# A minibinder against ATP synthase subunit delta

The starting design is a helical minibinder of 68 residues that lays its second helix against a helical surface of its target, ATP synthase subunit delta.

Target sequence: MSVTIVSKRYASALFDIVLASSAVDETEKELNEIKKVLKADQELNDFLVHPKITADKKKHLIAEAFKGVSTHVLHTMYLLIDRGRTNIFSEMTSEFVKLANRTKQIDDAIVYSVKPLSGAEIQSLSEVFAKKAGVTSLRVENVIDKDLIGGVKIRIGNRIYDGSVSGKLSRIERQLAGENR

Starting design: SISSKELLELPAERAGKEAVEIKAEILGIHSEKDFNDPKNMIKLLKATRKFFPEKEYQRILKQFEAEA

Predicted complex (target, then binder):
Amino acid sequence: MSVTIVSKRYASALFDIVLASSAVDETEKELNEIKKVLKADQELNDFLVHPKITADKKKHLIAEAFKGVSTHVLHTMYLLIDRGRTNIFSEMTSEFVKLANRTKQIDDAIVYSVKPLSGAEIQSLSEVFAKKAGVTSLRVENVIDKDLIGGVKIRIGNRIYDGSVSGKLSRIERQLAGENR
Amino acid sequence: SISSKELLELPAERAGKEAVEIKAEILGIHSEKDFNDPKNMIKLLKATRKFFPEKEYQRILKQFEAEA
Repeated sequence: MSVTIVSKRYASALFDIVLASSAVDETEKELNEIKKVLKADQELNDFLVHPKITADKKKHLIAEAFKGVSTHVLHTMYLLIDRGRTNIFSEMTSEFVKLANRTKQIDDAIVYSVKPLSGAEIQSLSEVFAKKAGVTSLRVENVIDKDLIGGVKIRIGNRIYDGSVSGKLSRIERQLAGENR
Repeated sequence: SISSKELLELPAERAGKEAVEIKAEILGIHSEKDFNDPKNMIKLLKATRKFFPEKEYQRILKQFEAEA
């Protein structure tokens, strides 16, 4: 298995975890700092790959050298040591940064509607609300909510855009049809 | 209800067994006791969010939250 495939796998796993806890930016910072130290300190690198040094000793050194890094980053480094994969850390960091950059350009949205929306309707909503949210694109999930009083409700993060029946339905329908530019 | 073993099976089927195991290891979920802790299962569910439609995700989340 290539270093690139393995690096993407570890980066993706760590990314999914820290995304769920809103710690992507802090984790990126920590990974880049560790990468910088490992690049500058050949003796530390030699220690980590040394065949006669036990995994426990390597983990102890890492915990002391990077005291104060998050638990998830520390546990990721322990796992690399256990799997004999410390050599992938630099590329894993680069893959993590690529994921972090893509997320800043893509956001998640939930669209609540009374009836299933077509693919074209979902795409149109995605484009309109991506611009409102200041992102390049939205990953839209359509959830049926029969308790809605008509129209659609869109959640992006903690923001809600509610197009209730209270006189706003026709404006939303015109926006979806492109009539209200 | 869904067990911790069942929670691991769907993401493992789609993403590969190693990918889910890496997530569990990073989260510190190692032993049978760890997998029996609903708080740990909530962490793992959140880390595998992309493999679940919203209704299924919310149902499983509510189950483990009630157990926690």

Binder residues Ile22 and Ile26 cover a largely hydrophobic patch that includes target Tyr10, Ala13, Leu14, Ile17 and Leu79. At one edge, Glu18 forms salt bridges with target Arg9, Arg83 and Arg85; at another, Lys23 and Lys50 pair with target Asp16. Residues belong to the binder unless labelled as the target's.

All structures and binding effects here come from calculation, not experiment.

## The second helix and its supporting fold

Problem: What happens with aspartate in place of Glu18, glutamine in place of Ile22 and aspartate in place of Ile26?

Solution: Computed binding goes down sharply. The variant cannot be placed reliably on the target. Both isoleucines originally cover hydrophobic surface, where polar groups are probably costly to bury, though shortening Glu18 may also contribute.

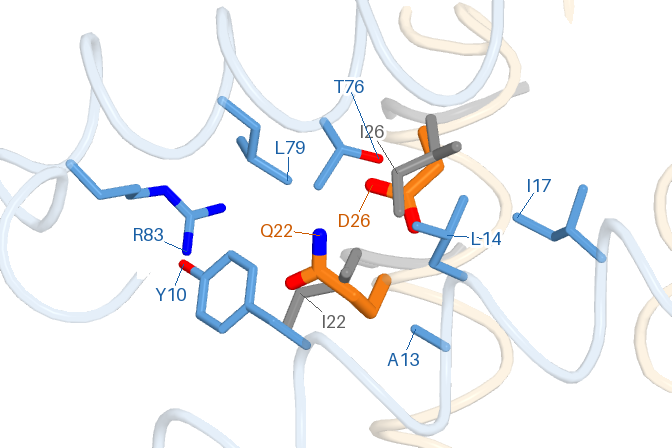
Aspartate in place of Ile26 and glutamine in place of Ile22, overlaid on the earlier pose near target Tyr10, Leu14 and Ile17, with old side chains gray, new ones orange and target residues blue. Only one of the repeated predictions is pictured each time, with dashes for its possible hydrogen bonds; the text follows the consensus of the predictions, so the two can differ.

Problem: How does threonine in place of Ser31 fare?

Solution: Computed binding is essentially unchanged, and the starting design stays. Neither side chain at this loop position keeps contact with the target.

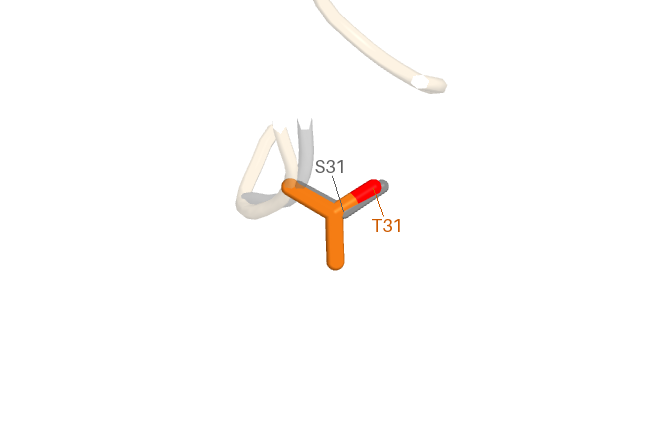
Threonine in place of Ser31, with the old binder overlaid on the new pose and no target residue nearby.

Problem: What follows from leucine in place of Glu13, arginine in place of Lys39 and glycine in place of Lys55?

Solution: The combination is predicted to improve binding and becomes the best design so far. These positions, in the first, fourth and fifth helices, make no lasting target contact before or after, so contacts do not explain the gain.

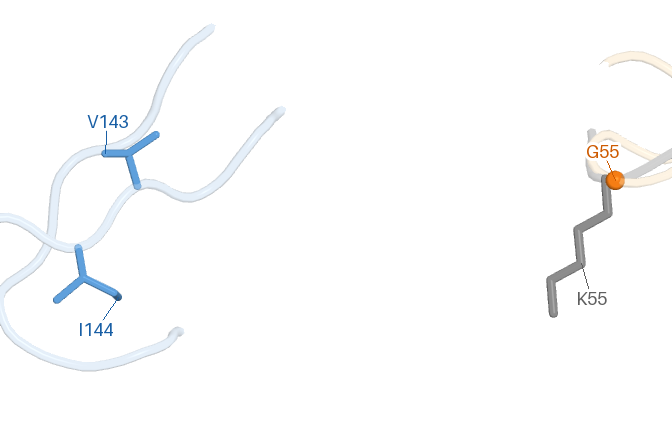
Glycine in place of Lys55, with target Val143 and Ile144.

Problem: What about leucine in place of both Ala19 and Ile22, with valine in place of Leu27?

Solution: These mutations are predicted to impair binding greatly. Beforehand, Ala19 rests against target Arg9, Ile22 against the hydrophobic patch and Leu27 against target Ile17; afterwards, no dependable binding arrangement emerges. All three replacements are nonpolar, which suggests that size and shape matter too.

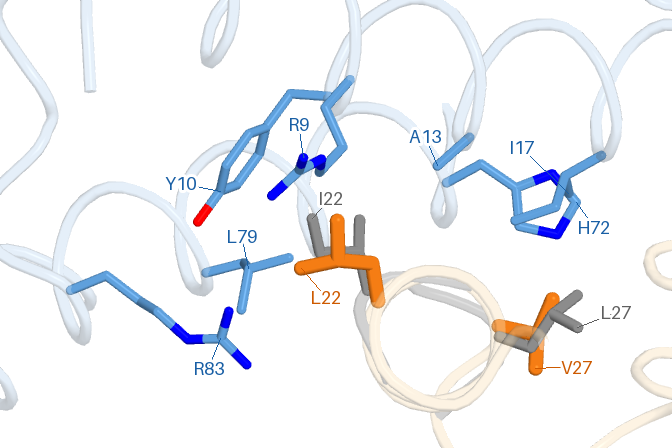
Leucine in place of Ile22 and valine in place of Leu27, near target Tyr10, Ala13 and Ile17.

Problem: What is the effect of lysine in place of Ala12, proline in place of Lys17 and asparagine in place of Thr48?

Solution: Computed binding goes up, and all three mutations are carried forward. They lie in the first, second and fourth helices, where neither old nor new residues steadily touch the target. An effect through the binder's fold is possible, but no single mutation can be credited.

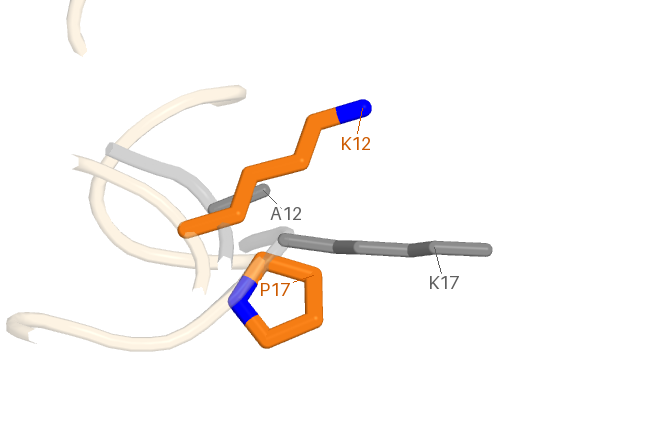
Lysine in place of Ala12 and proline in place of Lys17, with no target residue close enough to show.

## The hydrophobic patch and its charged neighbours

Problem: How does a variant fare with alanine in place of Lys23, glutamate in place of Arg59 and tryptophan in place of Phe64?

Solution: Computed binding goes down steeply. Lys23 lies across target Ala13 and Ile17 and pairs with target Asp16, whereas alanine only grazes target Ile17. Ile26 gains contact with target Ala13, and Lys50 a hydrogen bond to target Ser12. Losing the lysine is a plausible cause, although the two fifth-helix mutations, which make no steady target contact, could act indirectly.

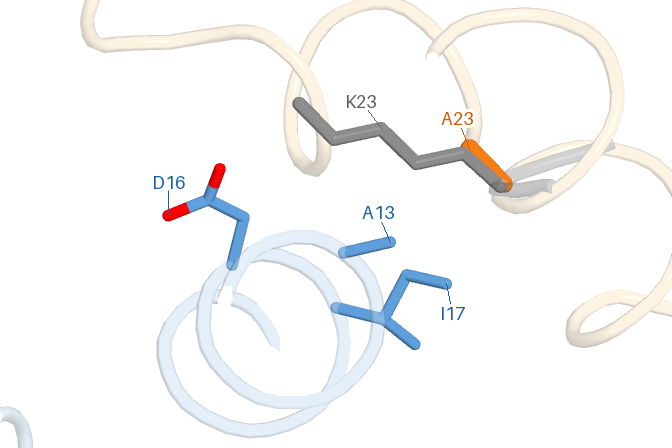
Alanine in place of Lys23, beside target Ala13, Asp16 and Ile17.

Problem: What comes of phenylalanine in place of Lys23, threonine in place of Ile26 and methionine in place of Lys50?

Solution: The set is predicted to impair binding severely, leaving the binder's placement uncertain. It removes both positive partners of target Asp16 and puts a smaller, polar residue where Ile26 meets target Leu14, Ile17, His72 and Thr76. Either change could be responsible.

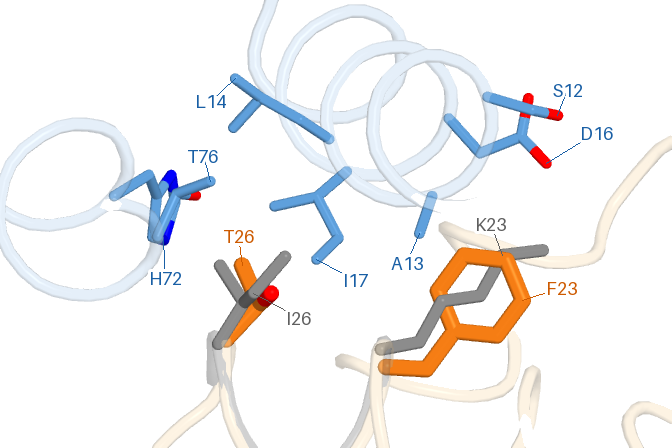
Threonine in place of Ile26 and phenylalanine in place of Lys23, overlaid on the earlier pose near target Leu14, Asp16 and Ile17.

Problem: What happens with lysine in place of Glu21, alanine in place of Ile26 and phenylalanine in place of Leu27?

Solution: Computed binding goes far down, with no trustworthy model of the complex. In the best design so far, Glu21 pairs with target Arg83, which lysine might repel. Alanine probably leaves the Ile26 site underfilled, and phenylalanine may crowd target Ile17.

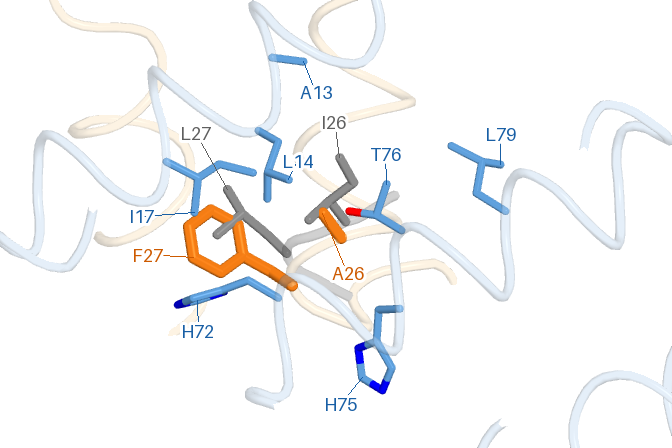
Alanine in place of Ile26 and phenylalanine in place of Leu27, near target Leu14, Ile17 and His72.

Problem: What about aspartate in place of both Glu21 and Glu25, with threonine in place of Ile26?

Solution: This is predicted to impair binding heavily, and the variant finds no convincing position. Aspartate keeps the charge but has less reach where Glu21 meets target Arg83 and Glu25 meets target Leu79. As in the other variants replacing Ile26, lost hydrophobic packing is a likely contributor.

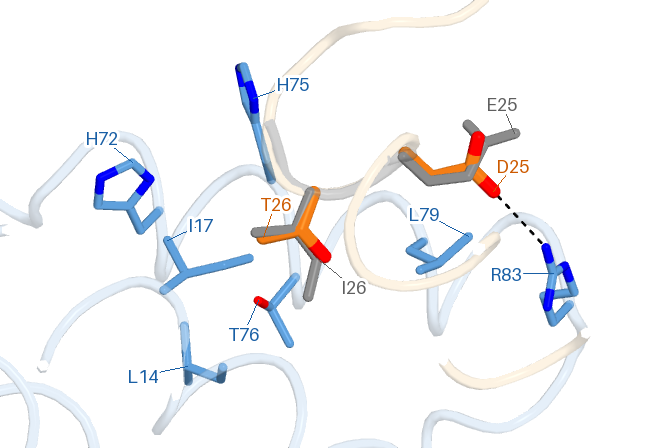
Threonine in place of Ile26 and aspartate in place of Glu25, near target Leu14, Leu79 and Arg83.

## The scaffold behind the binding face

Problem: What follows from arginine in place of Ser4, aspartate in place of Asn36 and the original lysine in place of Arg39?

Solution: Computed binding goes down by a wide margin. These positions, in the first, third and fourth helices, have no steady target contact in either form. Elsewhere, Glu18 loses its salt bridge to target Arg85 and Ile22 its contact with target Leu79, but those losses need not be the cause.

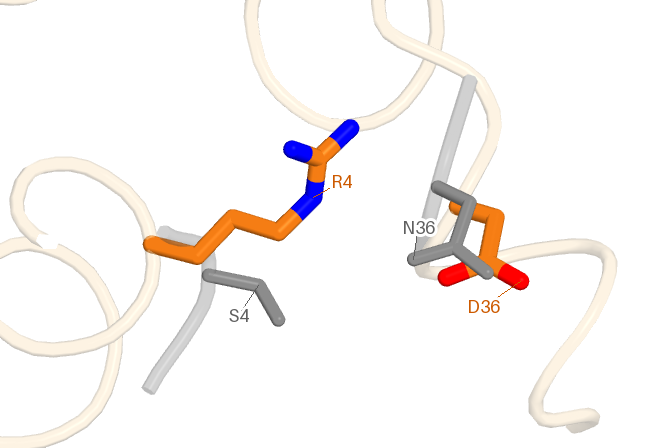
Arginine in place of Ser4 and aspartate in place of Asn36, with no target residue nearby.

Problem: How does methionine in place of Pro11 fare?

Solution: This single mutation is predicted to improve binding and is kept. Neither residue holds a target contact, though methionine may suit the first helix better. Glu18 loses target Arg85, and Ile22 loses target Arg9 and Leu79. Two of these losses also occur in the preceding variant, so they explain neither outcome well.

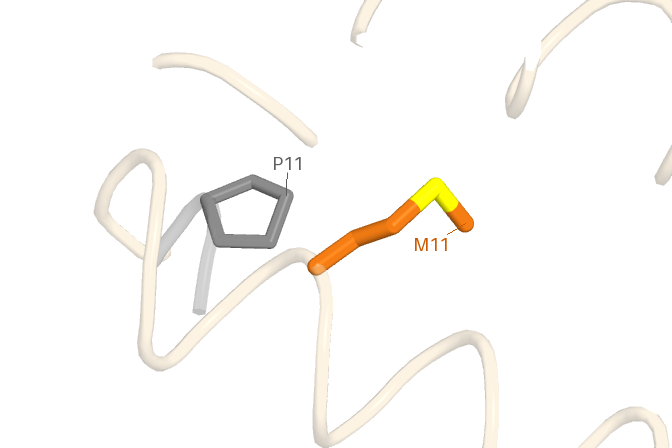
Methionine in place of Pro11, with no target residue close enough to show.

## The rim of the interface

Problem: What is the effect of glutamine in place of Lys23, leucine in place of Ala47 and alanine in place of Lys50?

Solution: Computed binding goes down markedly. Both salt bridges to target Asp16 vanish: glutamine merely brushes target Ala13 and Ile17, and alanine in the loop keeps no contact. Leu47 adds target Asp16 to the contact that Ala47 makes with target Ile17. Glu18 regains target Arg85 and Ile22 regains target Leu79, while Glu25 approaches the like-charged target Asp82. The missing lysines probably outweigh the added contacts.

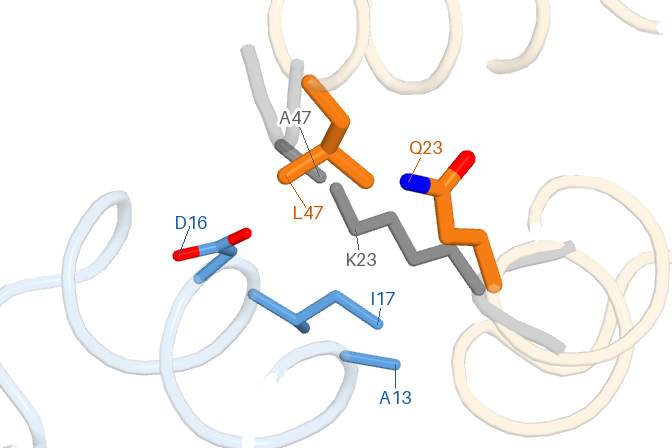
Glutamine in place of Lys23 and leucine in place of Ala47, beside target Ala13, Asp16 and Ile17.

Problem: What comes of aspartate in place of Glu25, methionine in place of Leu27 and valine in place of Lys50?

Solution: Together they are predicted to impair binding, though less drastically. Asp25 still touches target Leu79 and adds a salt bridge to target Arg83, while Met27 maintains contact with target Ile17. Valine gives up the pairing with target Asp16, the likeliest source of the decline.

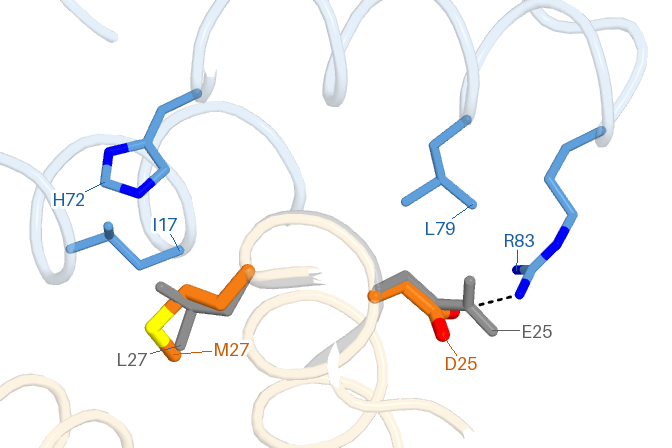
Aspartate in place of Glu25 and methionine in place of Leu27, near target Ile17, Leu79 and Arg83.

Problem: What happens with serine in place of Glu18, aspartate in place of Leu27 and glycine in place of Ala47?

Solution: Computed binding goes down greatly, and the binder has no well-defined placement. Serine lacks the charge that pairs Glu18 with target Arg9, and the other mutations presumably strip nonpolar cover from target Ile17.

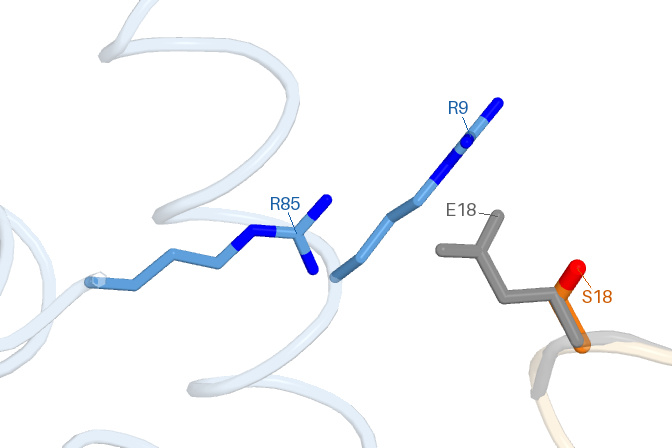
Serine in place of Glu18, overlaid on the earlier pose near target Arg9 and Arg85.

Problem: What about leucine in place of Glu18, valine in place of Ile22 and proline in place of Ala47?

Solution: The mutations are predicted to impair binding strongly. Leu18 touches target Arg9 without the former salt bridge. Val22 keeps target Tyr10 and Ala13 and adds target Arg9; Pro47 keeps target Ile17 and adds target Asp16; Ile26 trades target Thr76 for target Ala13. With so much packing retained, the lost charge or proline's strain on the fourth helix may be responsible.

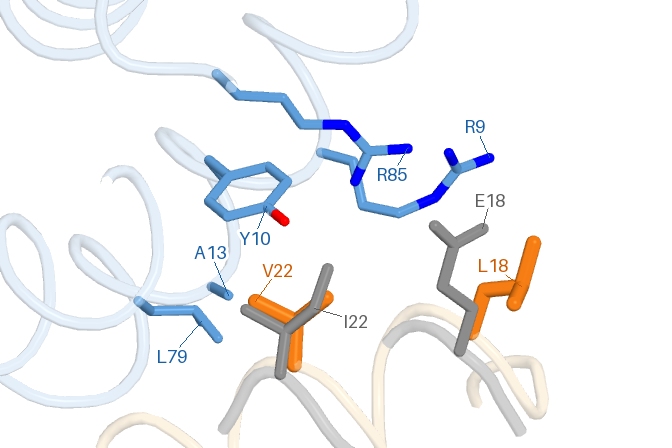
Valine in place of Ile22 and leucine in place of Glu18, near target Arg9, Tyr10 and Ala13.

## The interface as a whole

The best design overall is the variant with methionine in place of Pro11, which also carries Lys12, Leu13, Pro17, Arg39, Asn48 and Gly55. Its predicted binding is far better than the starting design's, and its interface is modelled with confidence, yet none of its mutations steadily contacts the target.

Final design: SISSKELLELMKLRAGPEAVEIKAEILGIHSEKDFNDPRNMIKLLKANRKFFPEGEYQRILKQFEAEA

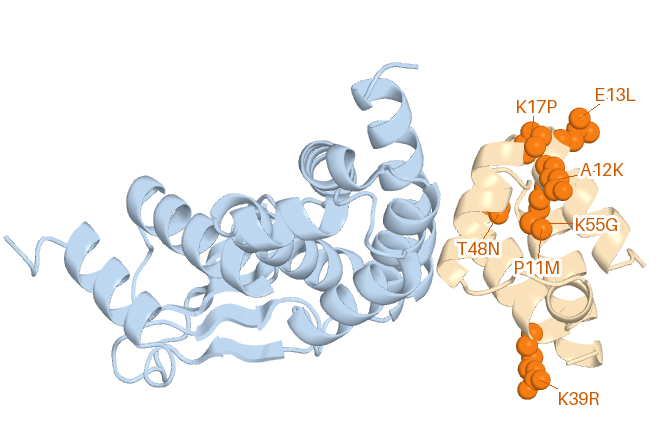
The final complex, with the target pale blue, the binder pale orange and side chains that differ from the start as orange spheres.

Interface positions are only ever mutated in combination here, so their individual roles are inferred. The predictions favor isoleucines at positions 22 and 26 on the hydrophobic patch, with the backbone of Ile26 hydrogen bonding to target His75. Nonpolar Leu27 and small Ala47 cover target Ile17, while Glu25 lies against target Leu79. At the edges, the predictions favor complementary charges: glutamate at position 18 for target Arg9, and lysines at 23 and 50 for target Asp16. They argue against shrinking the central isoleucines, making them polar or removing the flanking charges, and for preserving this face while exploring the scaffold behind it.